# A Nanobody CDR3 Loop Against the Peptide Chaperone PqqD

The target is the pyrroloquinoline quinone biosynthesis peptide chaperone PqqD from Chthoniobacterales, possibly one domain of it.

Target sequence: MPNTEINPQSRPALAPKVRLQTDQVTGKTVLLYPEGLLQLNSTAQAVVSRCDGKISVDDILCSLGEEYEVGVETLRSDVSEIFSELHQRRLLVFNL

Starting nanobody, numbered sequentially along the chain: QVQLQESGGGLVQAGGSLRLSCAASGSISILDEAGWYRQAPGKQRELVAHSTKGGITTYADSVKGRFTISRDNAKNTVYLQMNSLKPEDTAVYYCNAEKYRSPYVTDVYWGQGTQVTVSS

Structure prediction before any mutation:
């Protein structure tokens, strides 16, 4: 399996033509892109909603730790997996 | 790439029956969740029937006892048997399917819809 390391100083953002939206029928958060629709669970939603191209991966981890009152290391594995999944699908870009 | 194709819609008199089919094509072999939604003119799309991979079914109150969802996992096809049809069942019917990919994300698929018209 490819293992793409993501620079903690990079600033993730939605890739071109990808939009974050609430599905009005289900109430669930989705990523819309030209070839499909990907539904996000609450953890992935929290991560992606912070992907504004302005704050780094490390900043996102700290923000999540503060909001959910958990340690950053508890979240790191889940967040890394979410970033890797979305990066492999080309739904997020990671700019320095 | 996965596509859902509905078939079986049409015009039917009140009290009649129709059977809708939804076939999944492409690389997806087994759907985790599947269902039927409908949308009448000027209304929001609403759930009609839903089936889990394990066979648990859920129906809207307005169709309970008249509609039956079923799955043929070998053919990757979902069916909606609609009996005792009423004019208020008139709508575009959409097939919906989900494939779980990880604990965090699920691929969601929608068909383009098939018209059902029930005349009085």
């Amino acid at each position: 399996m490819p293992n793409t390391e993501i620079n903690p100083q990079s600033r993730p953002a939605l890739a071109p033509k990808v939009r974050l939206q609430t599905d009005q029928v289900t109430g669930k958060t989705v990523l819309l892109y030209p070839e499909g629709l990907l539904q996000l669970n609450s953890t992935a939603q929290a991560v992606v909603s912070r992907c504004d191209g302005k704050i780094s991966v490390d900043d996102i981890l700290c923000s999540l730790g503060e909001e959910y009152e958990v340690g950053v290391e508890t979240l790191r594995s889940d967040v890394s997996e979410i970033f890797s999944e979305l990066h492999q699908r080309r739904l997020l870009v990671f700019n320095l | 790439q996965v596509q859902l194709q509905e078939s079986g819609g049409g015009l039917v008199q009140a009290g009649g029956s129709l059977r809708l089919s939804c076939a999944a094509s492409g690389s997806i072999s087994i759907l985790d969740e599947a269902g039927w939604y409908r949308q009448a003119p000027g209304k929001q799309r609403e759930l009609v029937a839903h089936s889990t991979k394990g066979g648990i079914t859920t129906y809207a109150d307005s169709v309970k006892g008249r509609f039956t969802i079923s799955r043929d996992n070998a053919k990757n096809t979902v069916y909606l048997q609609m009996n005792s049809l009423k004019p208020e069942d008139t709508a575009v019917y959409y097939c919906n399917a989900e494939k779980y990919r990880s604990p965090y994300v699920t691929d969601v698929y929608w068909g383009q819809g098939t018209q059902v018209t029930v005349s009085s």

Every structure and every outcome described here is a computer prediction, not a laboratory measurement.

## Round 1: D107L

The edit is D107L, in the binder's CDR3, and it scores far below the starting design, which remains the current lead. In that lead, Asp107 forms a salt bridge with the target's Arg89. Leucine carries no charge, so it cannot replace that bond. The model settles on no reliable placement for the variant, so its new contacts cannot be read. The likely reason for the drop is the lost charge pairing.

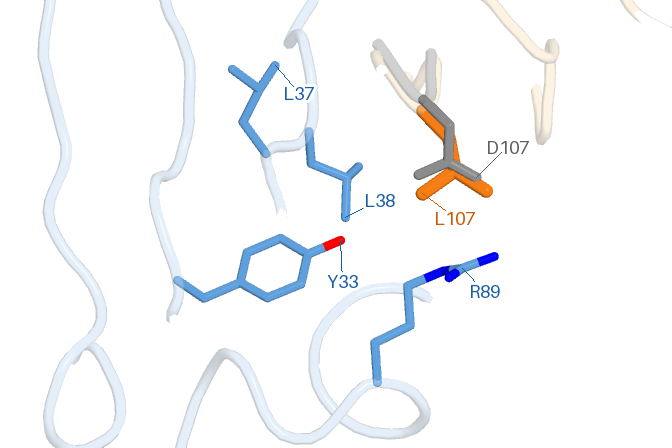
Close-up of D107L, with the old side chain in gray, the new one in orange and the target's Tyr33, Leu37, Leu38 and Arg89 in blue. Only one of the repeated predictions is pictured each time, with dashes for its possible hydrogen bonds; a bond that most other predictions lack is treated as absent in the text.

## Round 2: Y104D and T106Q

Two CDR3 edits are made together, Y104D and T106Q. The pair scores far below the current lead and is not kept. Tyr104 is a busy residue: it packs on the target's Asn41, Asp78, Glu81 and Ile82, hydrogen-bonds to Asp78, and pairs backbone to backbone with Asn41. Thr106 pairs in the same backbone fashion with the target's Gln39. No trustworthy pose emerges for the variant. Aspartate at 104 would bring a negative charge towards the acidic Asp78 and Glu81, which probably hurts, but the share due to T106Q is unknown.

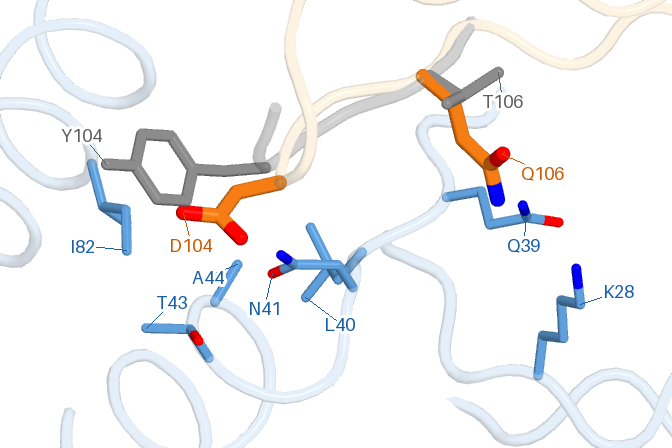
Close-up of Y104D and T106Q, the variant laid onto the earlier design's pose, with the target's Lys28, Gln39, Leu40, Asn41, Thr43, Ala44 and Ile82.

## Round 3: R101D and Y104R

The edits are R101D and Y104R, again both in CDR3. Together they score below the current lead, which stays as it is. On paper the swap has some electrostatic appeal. The binder's Arg101 sits close to the target's Arg89, a like-charge pairing that aspartate would reverse, and arginine at 104 would face the acidic Asp78 and Glu81. Yet the variant has no dependable predicted pose. One plausible reading is that charge at 104 does not make up for the aromatic packing lost with Tyr104, though the two edits cannot be separated.

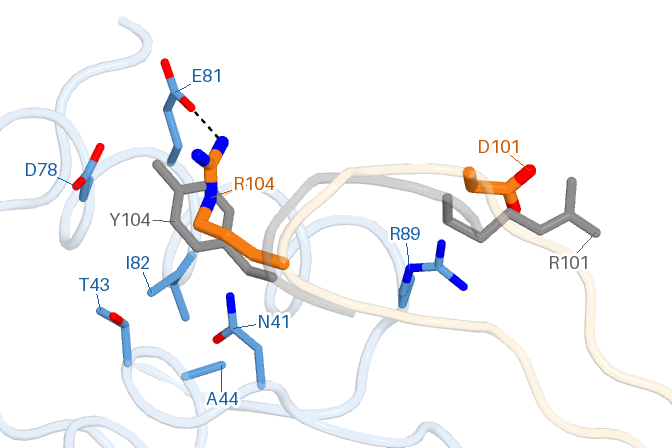
Close-up of R101D and Y104R, with the target's Asn41, Thr43, Ala44, Asp78, Glu81, Ile82 and Arg89.

## Round 4: P103A and V105A

This round combines P103A with V105A, and the result scores far below the current lead. Both edits are dropped. Pro103 offers the target's Asn41 a hydrogen bond from its backbone, while the side chain of Val105 packs on the target's Leu38 and Glu85. The modelling cannot place the variant with confidence. Alanine is smaller than valine and has less surface to bury against Leu38, which may account for part of the loss. What P103A contributes is not isolated.

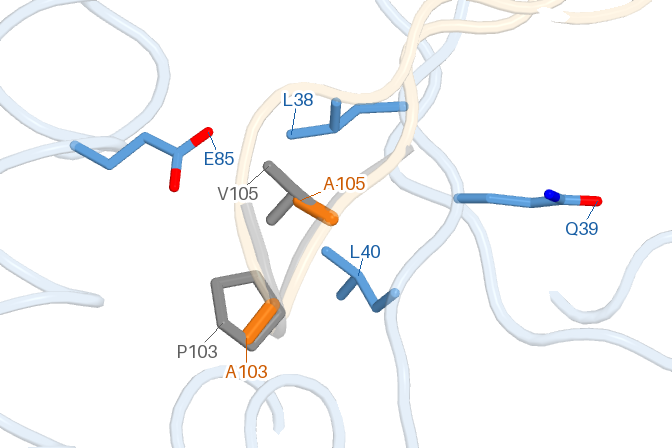
Close-up of P103A and V105A, with the target's Leu38, Gln39, Leu40 and Glu85.

## Round 5: D107E and V108L

D107E and V108L are tried together; they score below the current lead and are not carried forward. Each is a conservative change. Glutamate keeps the negative charge that Asp107 uses against the target's Arg89, and leucine keeps the greasy character of Val108, which packs on the target's Leu37 and also pairs with it backbone to backbone. Both new side chains are longer by one carbon, so a tight fit at one or both positions is a possible explanation. Without a firm pose for the variant, that remains a guess.

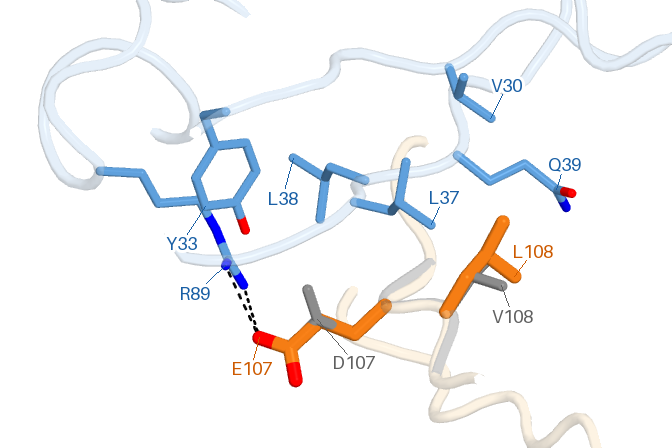
Close-up of D107E and V108L, with the target's Val30, Tyr33, Leu37, Leu38, Gln39 and Arg89.

## Round 6: V105S

The single edit V105S scores far below the current lead, and valine stays at 105. Here the position is tested alone. Val105 packs on the target's Leu38 and Glu85, and serine is both smaller and more polar. No clear pose is predicted for the variant, but the simplest inference is that a small polar group is a poor partner for Leu38.

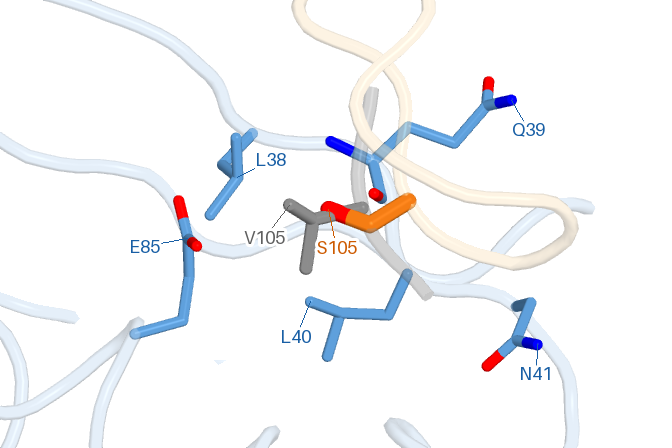
Close-up of V105S, the variant laid onto the earlier design's pose, with the target's Leu38, Gln39, Leu40, Asn41 and Glu85.

## Round 7: V105H and V108L

V105H and V108L make up this round, and the pair scores far below the current lead, which is unchanged. Histidine is larger than valine but polar, so it gives up the purely hydrophobic surface that Val105 sets against the target's Leu38. At 108, leucine replaces the valine that packs on Leu37. The predicted placement is too uncertain to show what either new side chain touches. Polarity at 105 is a reasonable suspect, with V108L as a possible accomplice.

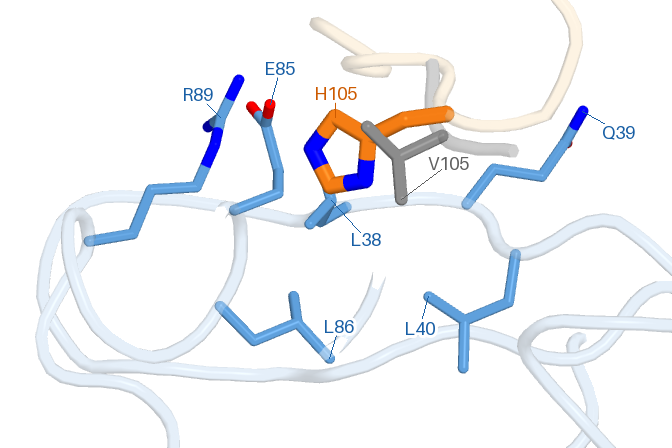
Close-up of V105H, the variant laid onto the earlier design's pose, with the target's Leu38, Gln39, Leu40, Glu85, Leu86 and Arg89.

## Round 8: R101L and Y104K

The edits R101L and Y104K together score far below the current lead and are discarded. Leucine at 101 removes the positive charge that lies near the target's Arg89. Lysine at 104 places a positive charge where Tyr104 had packed on Asn41, Asp78, Glu81 and Ile82. The variant lacks a settled pose. As the acidic neighbors might have welcomed lysine, the loss of the aromatic ring is the likelier problem, but R101L is not ruled out as a cause.

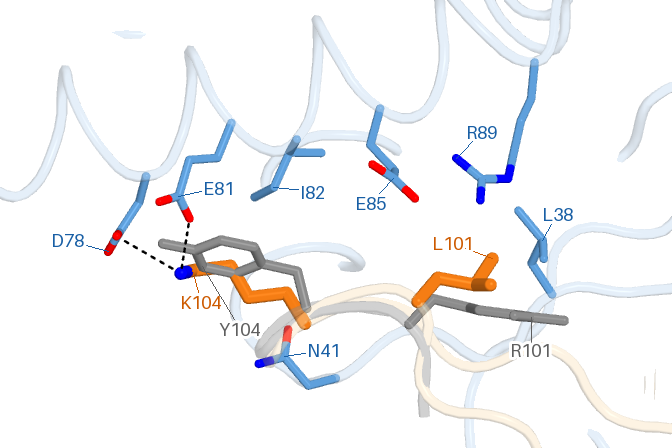
Close-up of R101L and Y104K, with the target's Leu38, Asn41, Asp78, Glu81, Ile82, Glu85 and Arg89.

## Round 9: P103G and D107Y

P103G is paired with D107Y. The double variant scores far below the current lead, so proline and aspartate both remain. Tyrosine is large and uncharged, and it cannot form the salt bridge that Asp107 makes with the target's Arg89. That loss probably matters. Glycine at 103 might also play a part, but the pair gives no way to tell, and the model offers no pose firm enough to judge by.

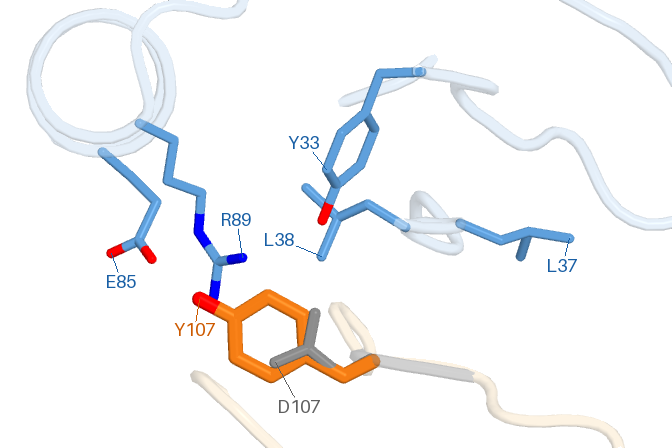
Close-up of D107Y, the variant laid onto the earlier design's pose, with the target's Tyr33, Leu37, Leu38, Glu85 and Arg89.

## Round 10: P103T

P103T is made alone and scores below the current lead; it is not kept. The only contact listed for Pro103 is a hydrogen bond from its backbone to the target's Asn41, so no side-chain contact is obviously given up. Threonine's own contacts are unknown, since its pose is not reliable. The contacts do not explain this result.

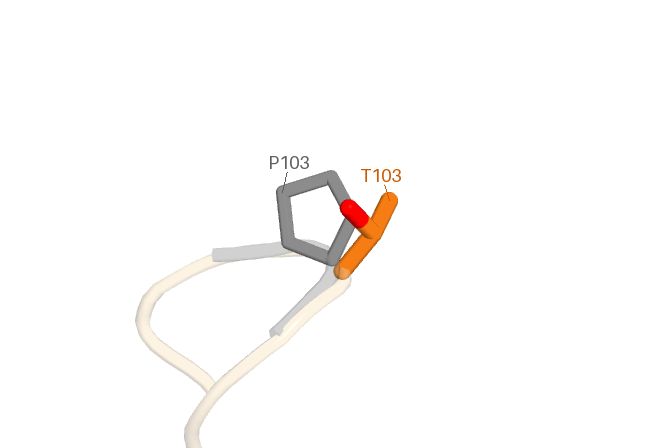
Close-up of P103T, where no target residue lies close enough to be drawn.

## Round 11: Y104K and T106M

With Y104K and T106M in place, the design scores far below the current lead, and neither edit survives. Tyr104 again gives up its ring, which packs on the target's Asn41, Asp78, Glu81 and Ile82, in exchange for a flexible charged chain. Thr106 meets the target through its backbone, bonded to that of Gln39, and methionine brings a longer, greasier side chain. No pose can be trusted here. Losing the aromatic ring is again a likely cost, while the effect of T106M stays unknown.

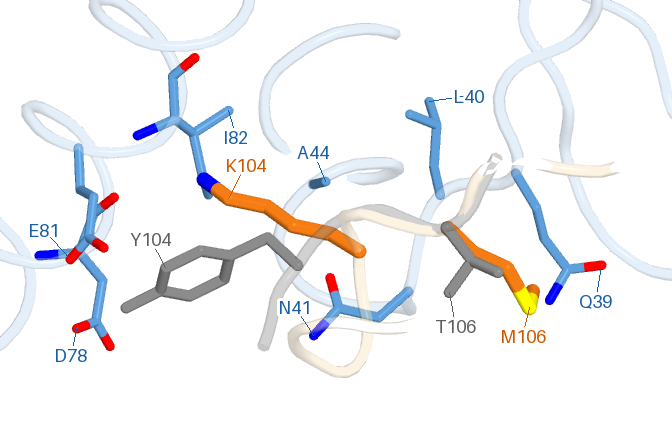
Close-up of Y104K and T106M, the variant laid onto the earlier design's pose, with the target's Gln39, Leu40, Asn41, Ala44, Asp78, Glu81 and Ile82.

## Round 12: P103E

P103E, a single edit, scores above the current lead and becomes the new one. Glu103 keeps the backbone hydrogen bond to the target's Asn41. Its negative charge lies close to the target's Asp78, which should count against it, while the neighboring Tyr104 now also packs on the target's Thr43. That extra contact may help, but the contacts alone do not fully explain the gain. Glu103 is carried forward.

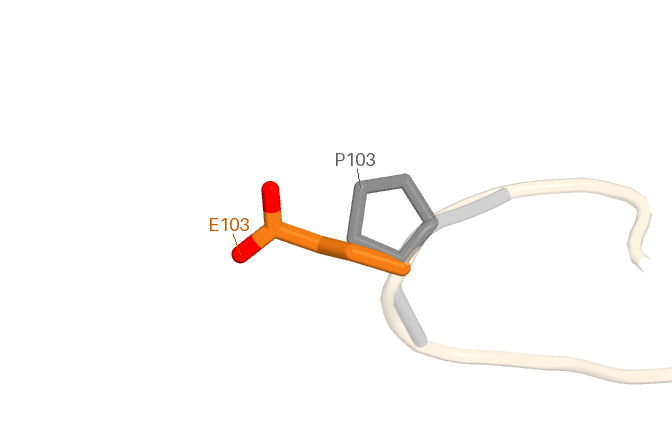
Close-up of P103E, where no target residue lies close enough to be drawn.

## Round 13: I56T and V105I

I56T, in CDR2, is combined with V105I, in CDR3. The pair scores above the current lead and replaces it. Position 56 has no steady contact with the target before or after the change. Ile105 keeps the packing on the target's Leu38 and Glu85 and extends it to Arg89, and the binder's Ser102 gains a hydrogen bond to Glu85. A larger hydrophobic side chain at 105 probably helps, though I56T has not been tested apart from it. Both edits move on.

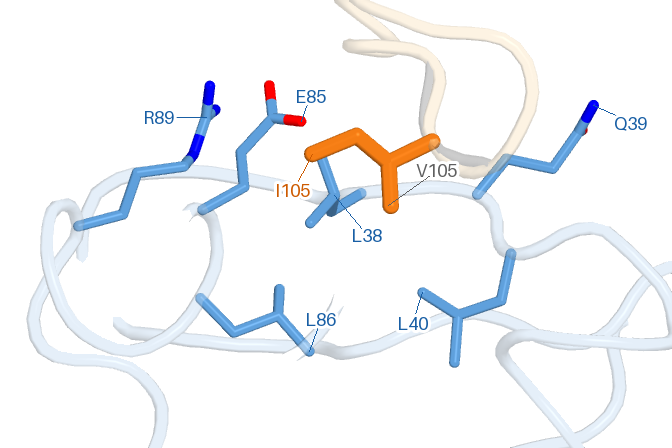
Close-up of V105I, with the target's Leu38, Gln39, Leu40, Glu85, Leu86 and Arg89.

## Round 14: S102R and D107E

The edits S102R and D107E score far below the current lead when made together, and both are rejected. Ser102 hydrogen-bonds to the target's Glu85, and Asp107 holds its salt bridge with Arg89. Glutamate would preserve the negative charge at 107, so charge alone does not account for the fall. Arginine is much bulkier than serine, which may be the trouble, but the absence of a confident pose leaves the blame undivided.

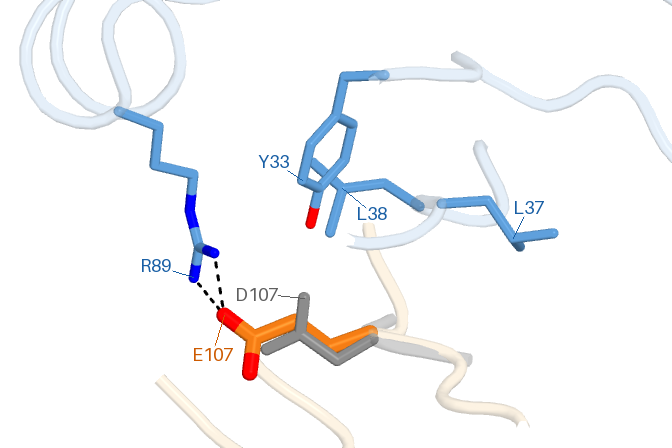
Close-up of D107E, with the target's Tyr33, Leu37, Leu38 and Arg89.

## Round 15: I105T and T106L

I105T and T106L together score below the current lead, which keeps its isoleucine and threonine. This time the pose is clear enough to read. Thr105 still packs on the target's Leu38 and Glu85 and adds a hydrogen bond to Glu85, but it no longer packs on Arg89. Leu106 retains the backbone pairing with Gln39 and packs on that residue as well. The new contacts evidently do not compensate, perhaps because threonine is less hydrophobic than isoleucine. T106L could share the responsibility.

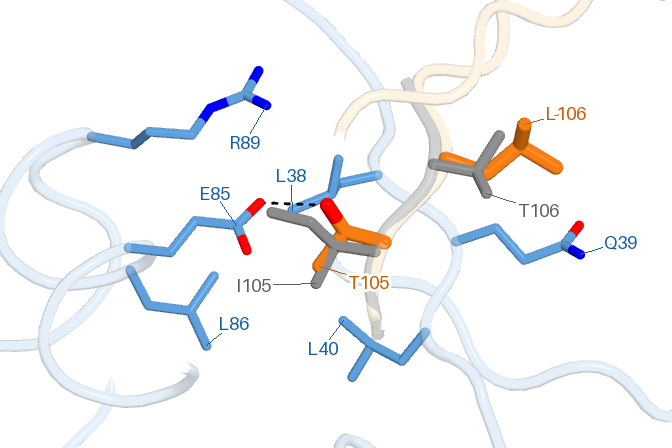
Close-up of I105T and T106L, with the target's Leu38, Gln39, Leu40, Glu85, Leu86 and Arg89.

## Round 16: A34L and I105F

A34L, in CDR1, joins I105F, in CDR3. Together they score above the current lead and are carried forward. Position 34 makes no steady contact with the target in either form. Phe105, by contrast, packs on the target's Leu38, Leu40, Ala44, Ile82, Glu85 and Leu86, a wider and greasier set than Ile105 reached. The contact with Arg89 goes, as does Ser102's hydrogen bond to Glu85. The broad hydrophobic packing is the likely benefit, with any help from A34L unmeasured.

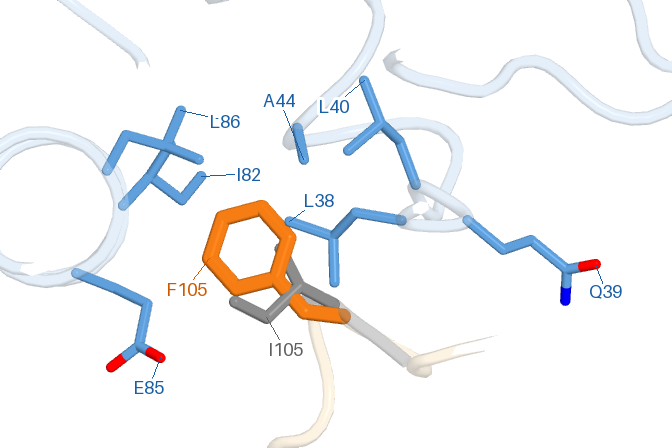
Close-up of I105F, with the target's Leu38, Gln39, Leu40, Ala44, Ile82, Glu85 and Leu86.

## Round 17: Y100F

Y100F scores level with the current lead, so the lead does not change. Neither Tyr100 nor Phe100 has a steady contact with the target, although the residue lies in CDR3. The edit removes a single hydroxyl group, and its small effect fits a side chain that does little at the interface.

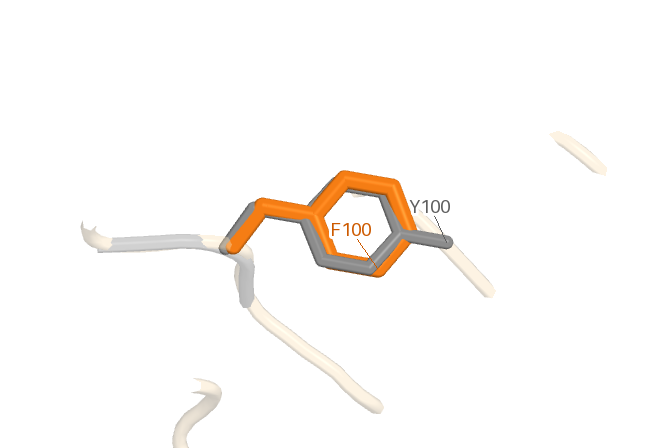
Close-up of Y100F, where no target residue lies close enough to be drawn.

## Round 18: Y104F and D107Q

The edits are Y104F and D107Q, and together they score below the current lead. Phe104 keeps all of Tyr104's packing and its backbone pairing with the target's Asn41, but loses the hydrogen bond to Asp78. Gln107 hydrogen-bonds to the target's Tyr33 and Arg89 and to the backbone of Leu37, and packs on Leu38, yet it has no charge for a salt bridge. Glu103 also ends up near the target's Glu81, another like-charge contact. Losing the salt bridge is a probable cause, with the missing hydroxyl at 104 a second candidate.

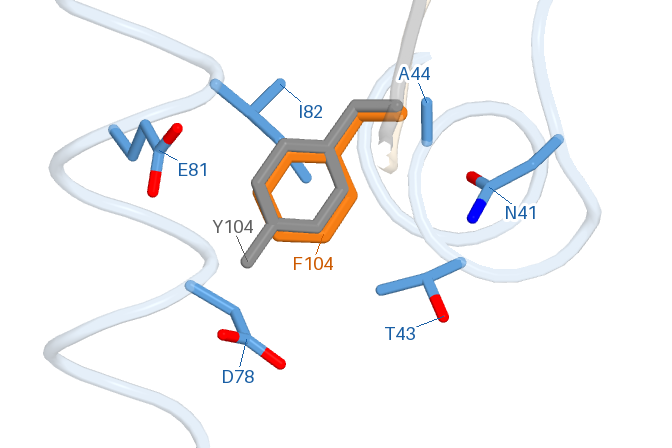
Close-up of Y104F, with the target's Asn41, Thr43, Ala44, Asp78, Glu81 and Ile82.

## The best design

The best design overall is the lead set in Round 16. It carries A34L, I56T, P103E and, at position 105, phenylalanine in place of the original valine. It scores far above the starting nanobody, and its interface is predicted with confidence.

Best nanobody: QVQLQESGGGLVQAGGSLRLSCAASGSISILDELGWYRQAPGKQRELVAHSTKGGTTTYADSVKGRFTISRDNAKNTVYLQMNSLKPEDTAVYYCNAEKYRSEYFTDVYWGQGTQVTVSS

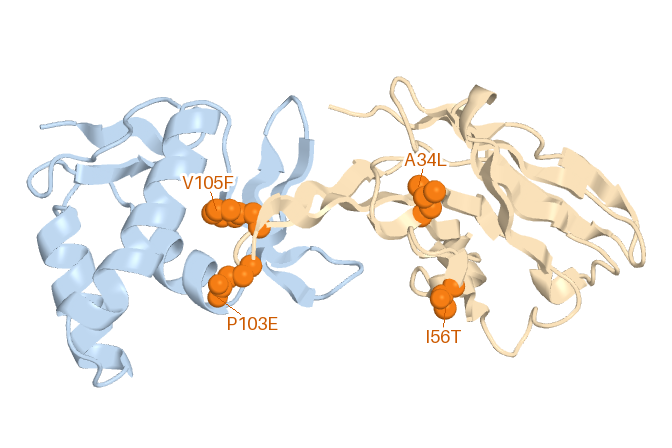
The whole complex, with the target in pale blue, the binder in pale orange and the side chains that differ from the start as orange spheres.

## What this target wants from a binder

The predictions favor a CDR3 that lies along the target's strand from Leu37 to Leu40 and reaches the neighboring helices. Position 105 gives the clearest lesson. It wants a large hydrophobic side chain: isoleucine and then phenylalanine each came with a gain, while serine alone was far worse. Alanine, histidine and threonine also fell short, though always with a partner edit.

Position 107 favors aspartate, whose charge pairs with the target's Arg89. Leucine alone cost a great deal, and no replacement tried there did well, including glutamate, which keeps the charge but was tested only in pairs. Position 104 favors tyrosine, which combines broad packing with a hydrogen bond to Asp78. Charged replacements and phenylalanine all scored lower, but every one had company.

At 103, glutamate is favored over proline and threonine for reasons the contacts leave open. Positions 106 and 108 pair with the target through their backbones, and the safest course is to keep threonine and valine, as the alternatives failed only in combinations. Positions 34, 56 and 100 touch nothing steadily, so they are unlikely to carry the interface directly.

What to avoid, then, is a small or polar side chain at 105, the loss of negative charge at 107, and the loss of the aromatic ring at 104. The first two rest on single edits as well as pairs; the third rests on pairs alone and deserves more caution.